The target is an ACT domain-containing protein from Eubacteriales. Its binding site spans a helix, the neighboring strands and their loops, and is approached by two helices of an 88-residue minibinder. All structures, and every judgment of whether binding rises, falls or holds, are computed rather than measured.

Target sequence: MKGILTVVGRDEIGIIAGISNALSKLNINILDVNQTIMNSHFTMFMVVDLVRSDFSFDEIKNELTNLGKKMNLDIKIQREEIFESMHNI

Starting binder sequence: SMFEGMTEAEVVRALLEMYRNTRRNVRRQIRETEALIAELEAKDDGGDEKIRNQLNFLRLLKRQTKRHLVEVKVMVAILEAELAAVES

Backbone model:
């Protein structure tokens, strides 16, 4: 099962370490990443693979929401199934 | 419009400041990502899949962020030349 993971917020020291650690703890594999930084803000999009995670999708979503609260980031994850029609375009 | 009351030089100078700040922040993030990679490489003795997955993420991010830096550098150079032309 693949997903789209988005992170939006202010660029601060330690954000990359925090994101990296959380992905590792949840056993989320990153297939692709694209980040844009402008001034002090950033947006990060990741294509992720959830197949090796021991957590349910709802558990992953909750943990990422909690991480976002701790780091003052807007973190969202969506299943790839939502984008199946976009895949054939 | 939002540009009323601003000279061409003032607009270029504001944009240049924004892109110079962006360049500084992108460079800092690259250095932080490189430091994390080096730390994980020192720990990686070949048996930890989580370390390898972290390294894969950080290496993809570093490559993409370096491309972003190239684009920002080009914008700074363009704006510097434009500012010199309008202020001469």
């Amino acid at each position: 099962m693949k997903g789209i993971l988005t992170v939006v917020g202010r660029d601060e020291i330690g954000i990359i370490a925090g994101i990296s650690n959380a992905l590792s703890k949840l056993n989320i594999n990153i297939l692709d990443v694209n980040q844009t930084i402008m001034n002090s803000h950033f947006t990060m999009f990741m294509v992720v693979d959830l197949v090796r995670s021991d957590f349910s999708f709802d558990e992953i979503k909750n943990e990422l929401t909690n991480l976002g609260k701790k780091m003052n980031l807007d973190i969202k994850i969506q299943r790839e199934e939502i984008f199946e029609s976009m895949h054939n375009i | 419009s939002m540009f009323e009351g601003m000279t061409e030089a003032e607009v270029v100078r504001a944009l240049l400041e924004m892109y110079r700040n962006t360049r500084r922040n992108v460079r800092r993030q690259i250095r932080e990502t490189e430091a994390l990679i080096a730390e994980l490489e020192a720990k990686d003795d070949g048996g930890d899949e989580k370390i390898r997955n972290q390294l894969n993420f950080l290496r993809l991010l570093k490559r993409q962020t370096k491309r972003h830096l190239v684009e920002v550098k080009v914008m700074v150079a363009i704006l510097e030349a434009e500012l010199a032309a309008v202020e001469s």

The first candidate carries the binder substitutions T22V/E32H/L58Q. In the starting design, Thr22 lies against target Ile37 and hydrogen-bonds to the Asn39 backbone, Glu32 rests on target Ile13, and Leu58 grazes target Ile16 and Ser20. Predicted effect on affinity: strongly detrimental. No reliable binding mode emerges. Valine lacks threonine's hydroxyl, but the three substitutions cannot be separated.

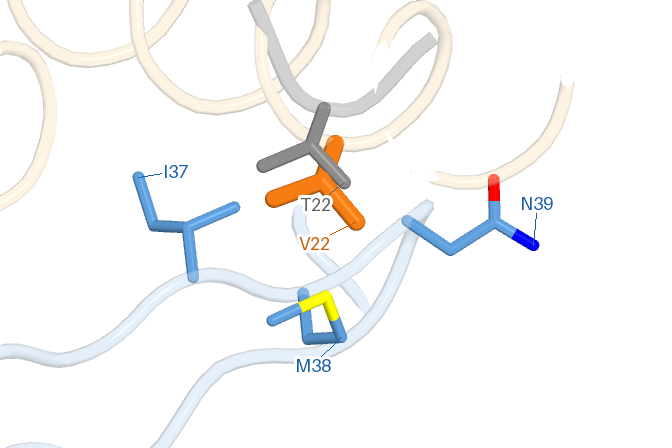
T22V laid onto the earlier pose near target Ile37, Met38 and Asn39, with the old side chain gray, the new one orange and target residues blue. Only one of the repeated predictions is pictured each time, with dashes for its possible hydrogen bonds; the text follows the consensus of the predictions, so the two can differ.

Q64S shortens a glutamine on the binder's second helix that contacts target Asn34 and Gln35. It is expected to improve binding. Ser64 keeps the hydrogen bond to the Gln35 backbone, while binder Phe57 and Leu60 gain contact with target Val33, suggesting that the smaller residue lets the helix settle against the strand. This becomes the best design so far.

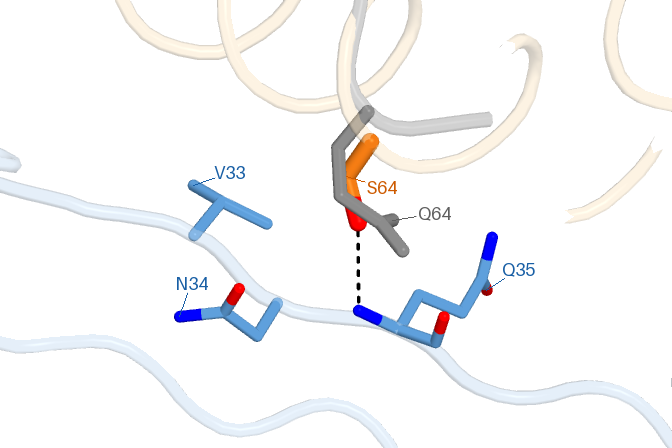
Q64S beside target Val33, Asn34 and Gln35.

T65L replaces a threonine hydrogen-bonded to target Gln35. Should the binder carry it, its predicted affinity will fall. Leucine only brushes Gln35 and Ile37, apparently too little to repay the lost bond in this setting.

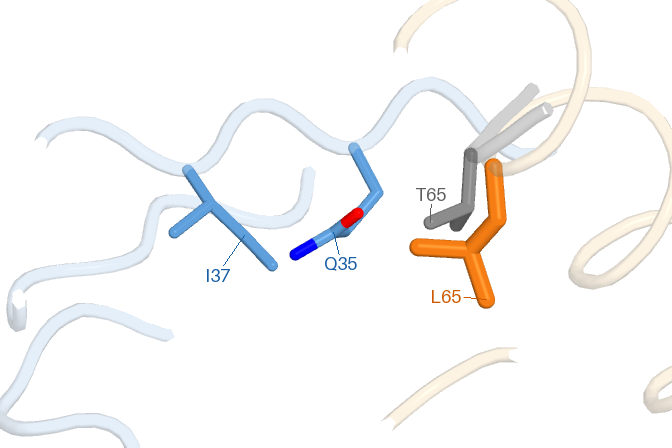
T65L beside target Gln35 and Ile37.

L58V/L61I alters the peripheral Leu58 together with Leu61, which sits against target Ile16, Val33, Gln35 and Met44. Modeling suggests that the binder loses affinity. Ile61 reaches only Ile16 and Val33, and binder Gln29 loses its hydrogen bonds to target Asp11 and Gln35. Side chains that branch close to the backbone may fit this surface less well.

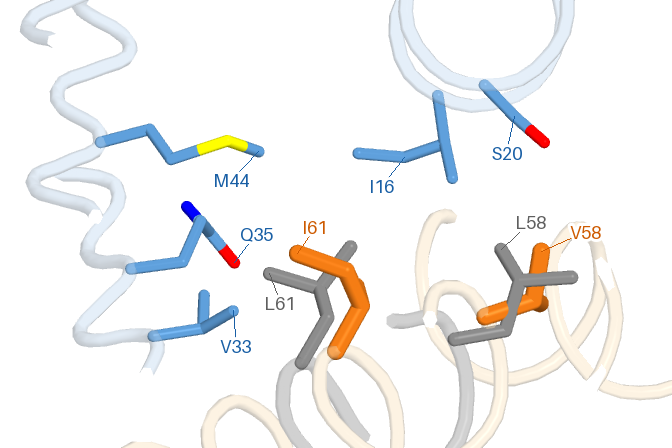
L58V/L61I with target Ile16, Ser20, Val33, Gln35 and Met44.

Q54R/S64Q replaces Gln54, which hydrogen-bonds to target Ser20 and touches Ser24, and reverts Ser64, the partner of the target Gln35 backbone. Expected effect on affinity: strongly detrimental. The complex cannot be placed with confidence. Because the starting design docks with Gln64, suspicion falls on the long, charged Arg54.

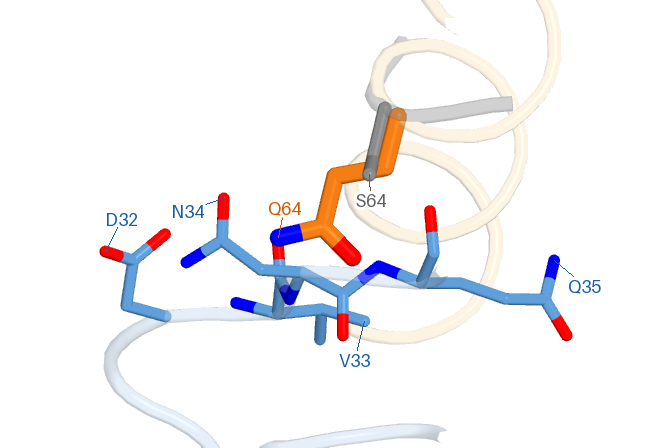
S64Q overlaid on the earlier pose near target Asp32, Val33, Asn34 and Gln35.

L36K/E49Q changes a leucine covering target Ile16 and Ala17 and a glutamate salt-bridged to target Arg52. The pair is expected to weaken binding greatly. Neither new residue holds a steady contact, so a hydrophobic patch and a charge pair are given up together.

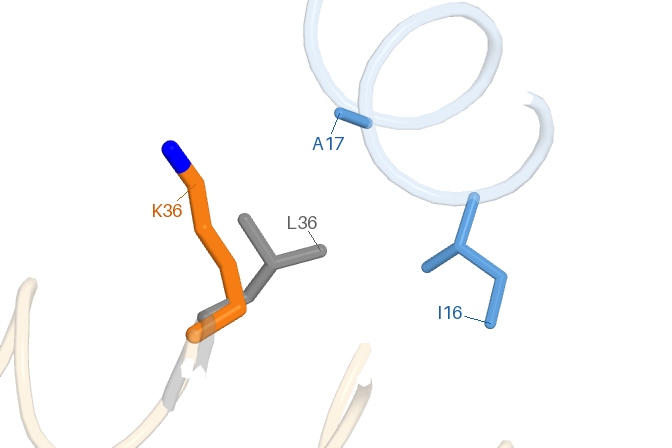
L36K near target Ile16 and Ala17.

L36K alone replaces the same leucine over target Ile16 and Ala17. With it, predicted affinity falls, though less steeply. Lys36 merely skims Ala17, and a charged group probably suits this nonpolar spot poorly. The comparison implies that losing Glu49 carries its own cost.

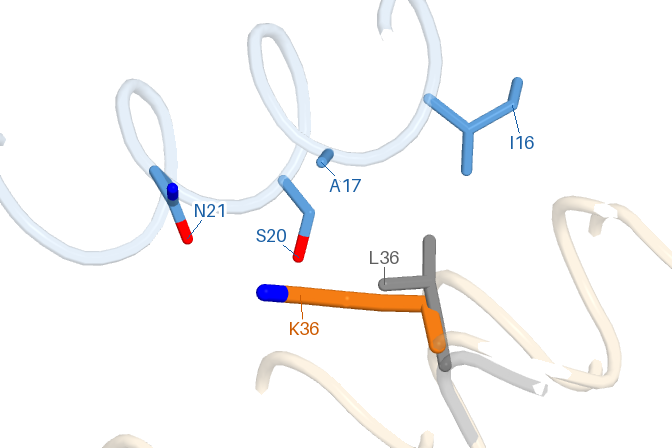
L36K with target Ile16, Ala17, Ser20 and Asn21.

E32K/L58P replaces Glu32, now hydrogen-bonded to the target Gly14 backbone, and the lightly engaged Leu58. Modeling suggests a loss of affinity. Lys32 only grazes target Ile13, and new hydrogen bonds from binder Gln54 and Asn56 evidently do not compensate. Lysine cannot accept a hydrogen bond as glutamate does, and proline may strain the helix.

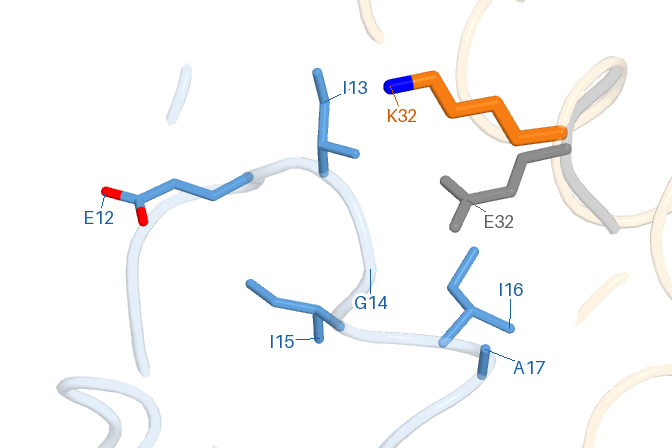
E32K beside target Glu12 through Ala17.

M18S/F57L changes Met18, which leans on target Met38 and Asn39, and Phe57, which nests among target Ile19, Ser20, Leu23, Ile30, Val33, Met44 and Met46. Predicted effect on affinity: strongly detrimental. The binder finds no dependable position, plausibly because both helices lose hydrophobic bulk at once.

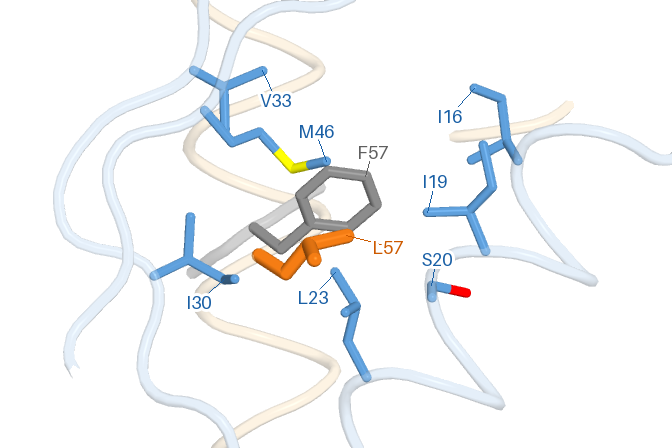
F57L among target Ile19, Ser20, Leu23, Ile30, Val33 and Met46.

E32D/L60Q shortens the glutamate bonded to target Gly14 and replaces a leucine lying along target Ile30, Asp32 and Val33. It is expected to weaken binding sharply. Asp32 of the binder makes no lasting contact. Gln60 bonds to the target Ile30 backbone, but puts an amide against nonpolar side chains and may disturb binder Phe57, which loses touch with target Val33.

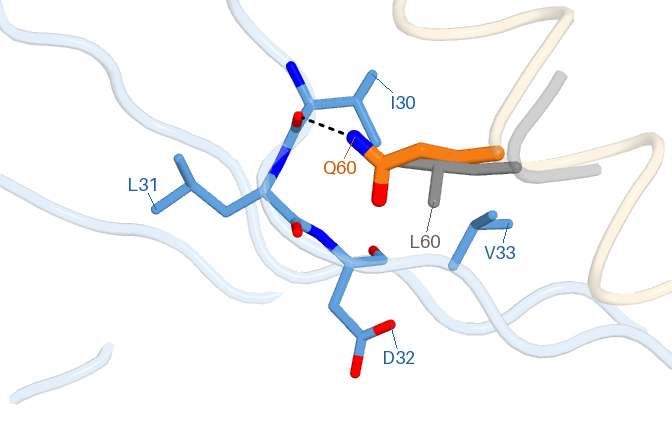
L60Q along target Ile30, Leu31, Asp32 and Val33.

N25I/Q29W replaces polar residues on the first helix. Asn25 bonds to the target Asn39 backbone, while Gln29 bonds to target Asp11 and Gln35 and touches Ile16. Should the binder carry both, its predicted affinity will rise. Ile25 settles on target Asp11, Ile37 and Ser40. Trp29 keeps the Asp11 bond and contacts target Ile16, Gln35, Ile37, Phe42 and Met44. Added nonpolar burial is the likely benefit, although the share of each substitution is unknown. Both are carried forward.

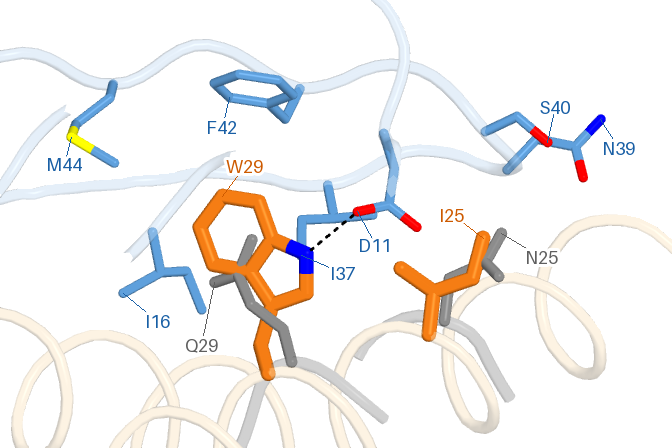
N25I/Q29W with target Asp11, Ile16, Ile37, Ser40, Phe42 and Met44.

K50N/F57L/L58I alters Lys50, which brushes target Ser24, along with the deeply seated Phe57 and its marginal neighbor Leu58. Modeling suggests a large loss of affinity. Asn50 gains hydrogen bonds to Ser24, but Leu57 retains only target Ser20 and Ile30. An underfilled pocket would explain why both candidates with F57L fare badly.

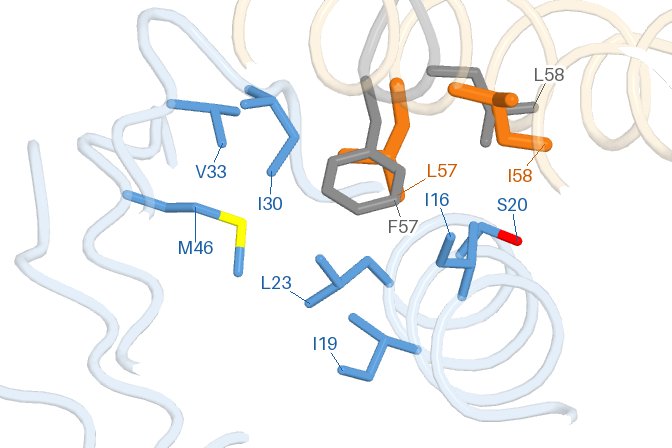
F57L/L58I with target Ile16, Ile19, Ser20, Leu23, Ile30, Val33 and Met46.

H68F replaces a histidine that rests on target Thr36 and Ile37 and hydrogen-bonds to the Ile37 backbone. Expected effect on affinity: detrimental. Phe68 covers the same residues, but its ring cannot make that bond, which may account for the loss here.

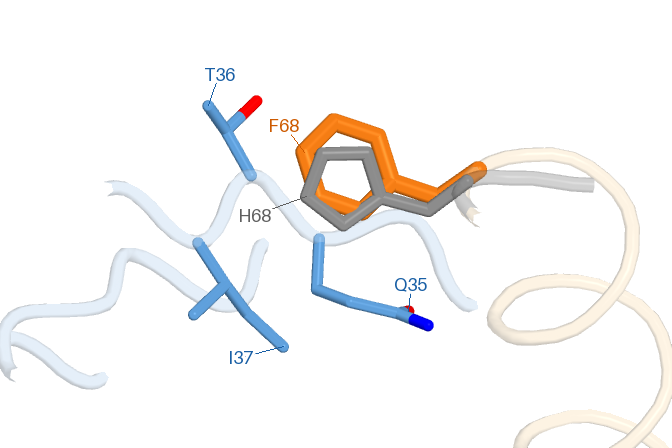
H68F beside target Gln35, Thr36 and Ile37.

T22S/K50R/T65L changes Thr22 at target Ile37 and Asn39, Lys50 near target Ser24, and Thr65, bonded to target Gln35. The combination is expected to improve binding. Ser22 bonds to the backbones of both Ile37 and Asn39. Arg50 bonds to the target Ser24 and Lys25 backbones, touches Asn27 and forms a salt bridge with Asp54. Leu65 lies against Gln35, whose side chain now bonds to binder Ser64. These polar gains may offset T65L, or leucine may fit better in the altered interface. This is now the best design so far.

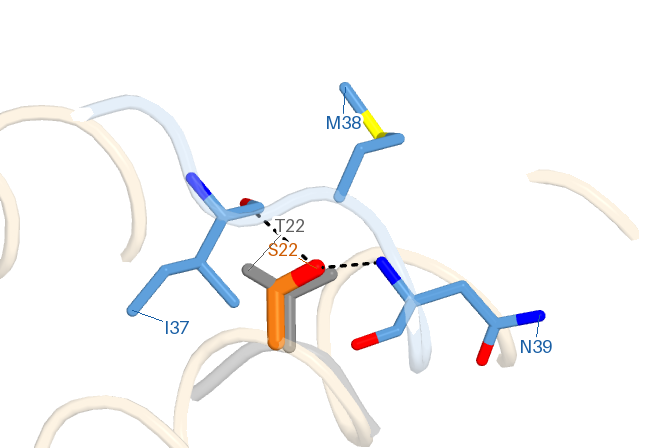
T22S beside target Ile37, Met38 and Asn39.

V11A/V26A/H68F changes Val11, which has no stable target contact, together with Val26 and His68, which both touch target Ile37. With these substitutions, predicted affinity holds roughly steady. Ala26 scarcely reaches Ile37 and Phe68 again lacks the backbone bond, so the contacts do not explain the tolerance. The candidate is not adopted.

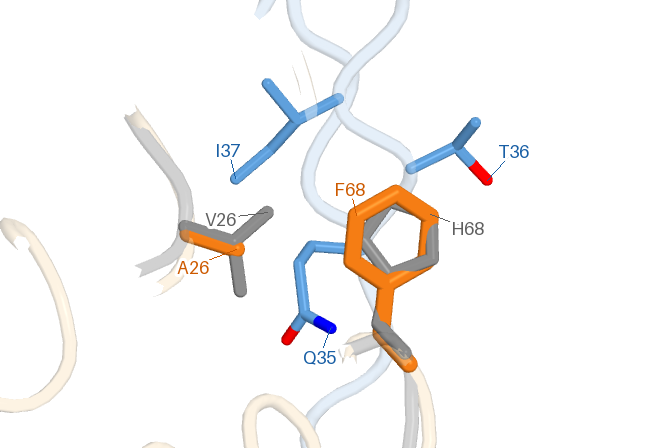
V26A/H68F with target Gln35, Thr36 and Ile37.

A42P/H68F replaces Ala42, a first-helix residue without steady target contact, and the histidine bonded to target Ile37. Modeling suggests that the binder loses much of its affinity. No trustworthy complex is obtained. Proline may distort the helix, adding to any cost of H68F.

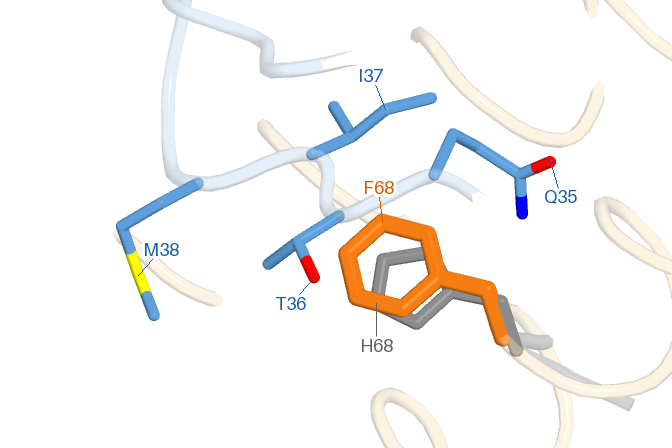
H68F superimposed on the earlier pose near target Gln35, Thr36, Ile37 and Met38.

L36A/E49D/N56D alters the leucine over target Ile16 and Ala17, the glutamate paired with target Arg52, and an asparagine bonded to the target Ile30 backbone. Predicted effect on affinity: strongly detrimental. All three positions disengage. Ala36 and Asp49 are probably too short, and Asp56 lacks asparagine's hydrogen-bond donor.

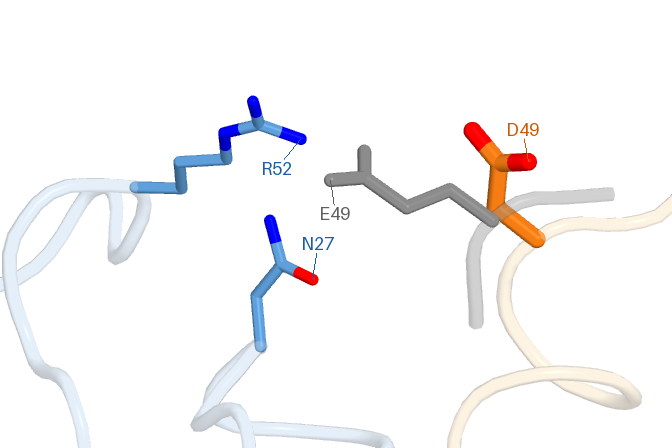
E49D near target Asn27 and Arg52.

S22T/I25Y/W29R replaces Ser22, bonded to the target Ile37 and Asn39 backbones, Ile25, lying on Ile37, and Trp29, which reaches target Ile15, Phe42 and Met44. It is expected to weaken binding severely. Thr22 keeps only the Asn39 bond, and Tyr25 loses Ile37. Arg29 forms a salt bridge with target Asp11 but leaves Ile15, Phe42 and Met44, suggesting that charge pairing does not replace burial here.

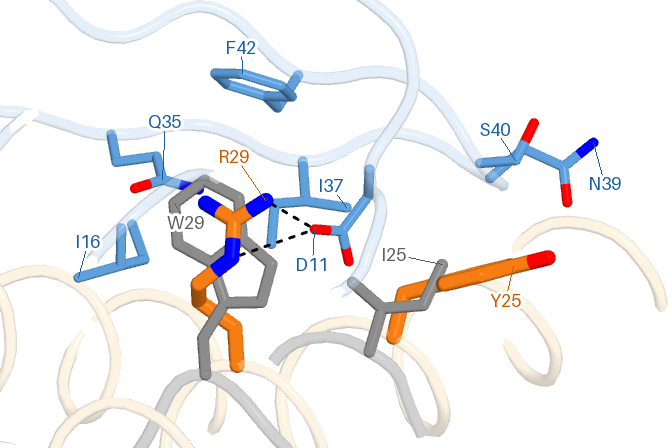
I25Y/W29R with target Asp11, Ile16, Gln35, Ile37, Asn39, Ser40 and Phe42.

V26A/H68F changes the valine and histidine that contact target Ile37. Should the binder carry this pair, its predicted affinity will fall steeply. The model yields no credible binding mode. Yet the same pair is tolerated alongside V11A, away from the interface. The contacts cannot explain that difference, so both results warrant caution.

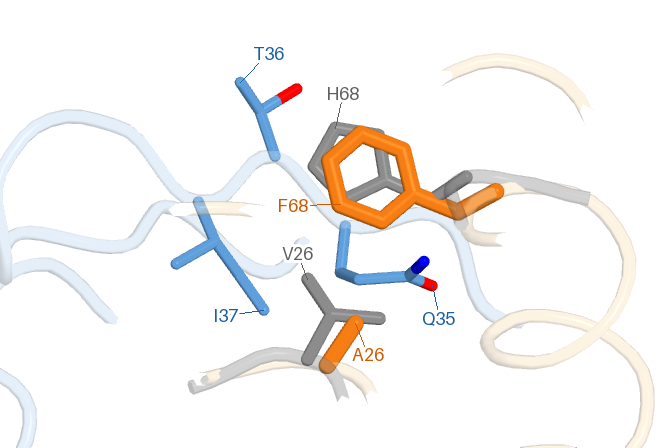
V26A/H68F laid onto the earlier pose near target Gln35, Thr36 and Ile37.

The best design overall carries T22S/N25I/Q29W/K50R/Q64S/T65L. It is predicted to bind far better than the starting design, with a confidently modeled interface.

Final binder sequence: SMFEGMTEAEVVRALLEMYRNSRRIVRRWIRETEALIAELEAKDDGGDERIRNQLNFLRLLKRSLKRHLVEVKVMVAILEAELAAVES

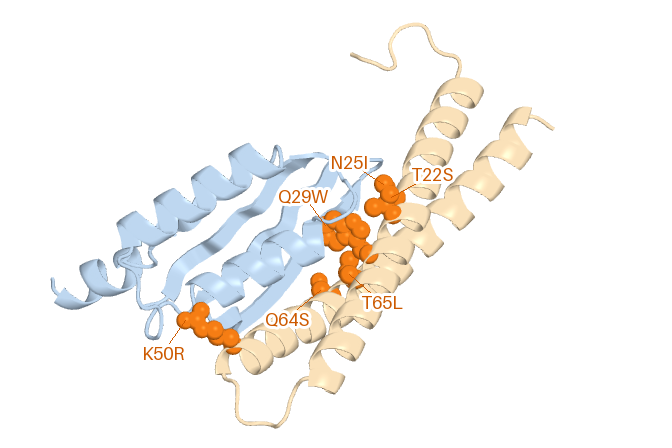
The final complex, with the target pale blue, the binder pale orange and side chains that differ from the start as orange spheres.

The predictions favor large aromatic residues at two hydrophobic sites: binder Phe57 among target Ile19, Leu23, Ile30, Val33, Met44 and Met46, and binder Trp29 against target Ile15, Ile16, Ile37 and Phe42 while bonding to Asp11. Binder Ile25, Leu36, Leu60 and Leu61 extend the nonpolar cover. The target strand and its adjoining loop suit a small serine at binder position 64 and backbone-bonding residues such as Ser22 and His68, though the evidence on His68 is mixed. At the other end, the favored binder residues are long and charged, Glu49 for target Arg52 and Arg50 for target Asp54, with neutral amides at 54 and 56. Many of these preferences come from combined substitutions and remain inferences. The predictions argue against shrinking the aromatics, placing charged or polar groups on the hydrophobic patches, shortening the salt-bridging glutamate and introducing proline into either helix.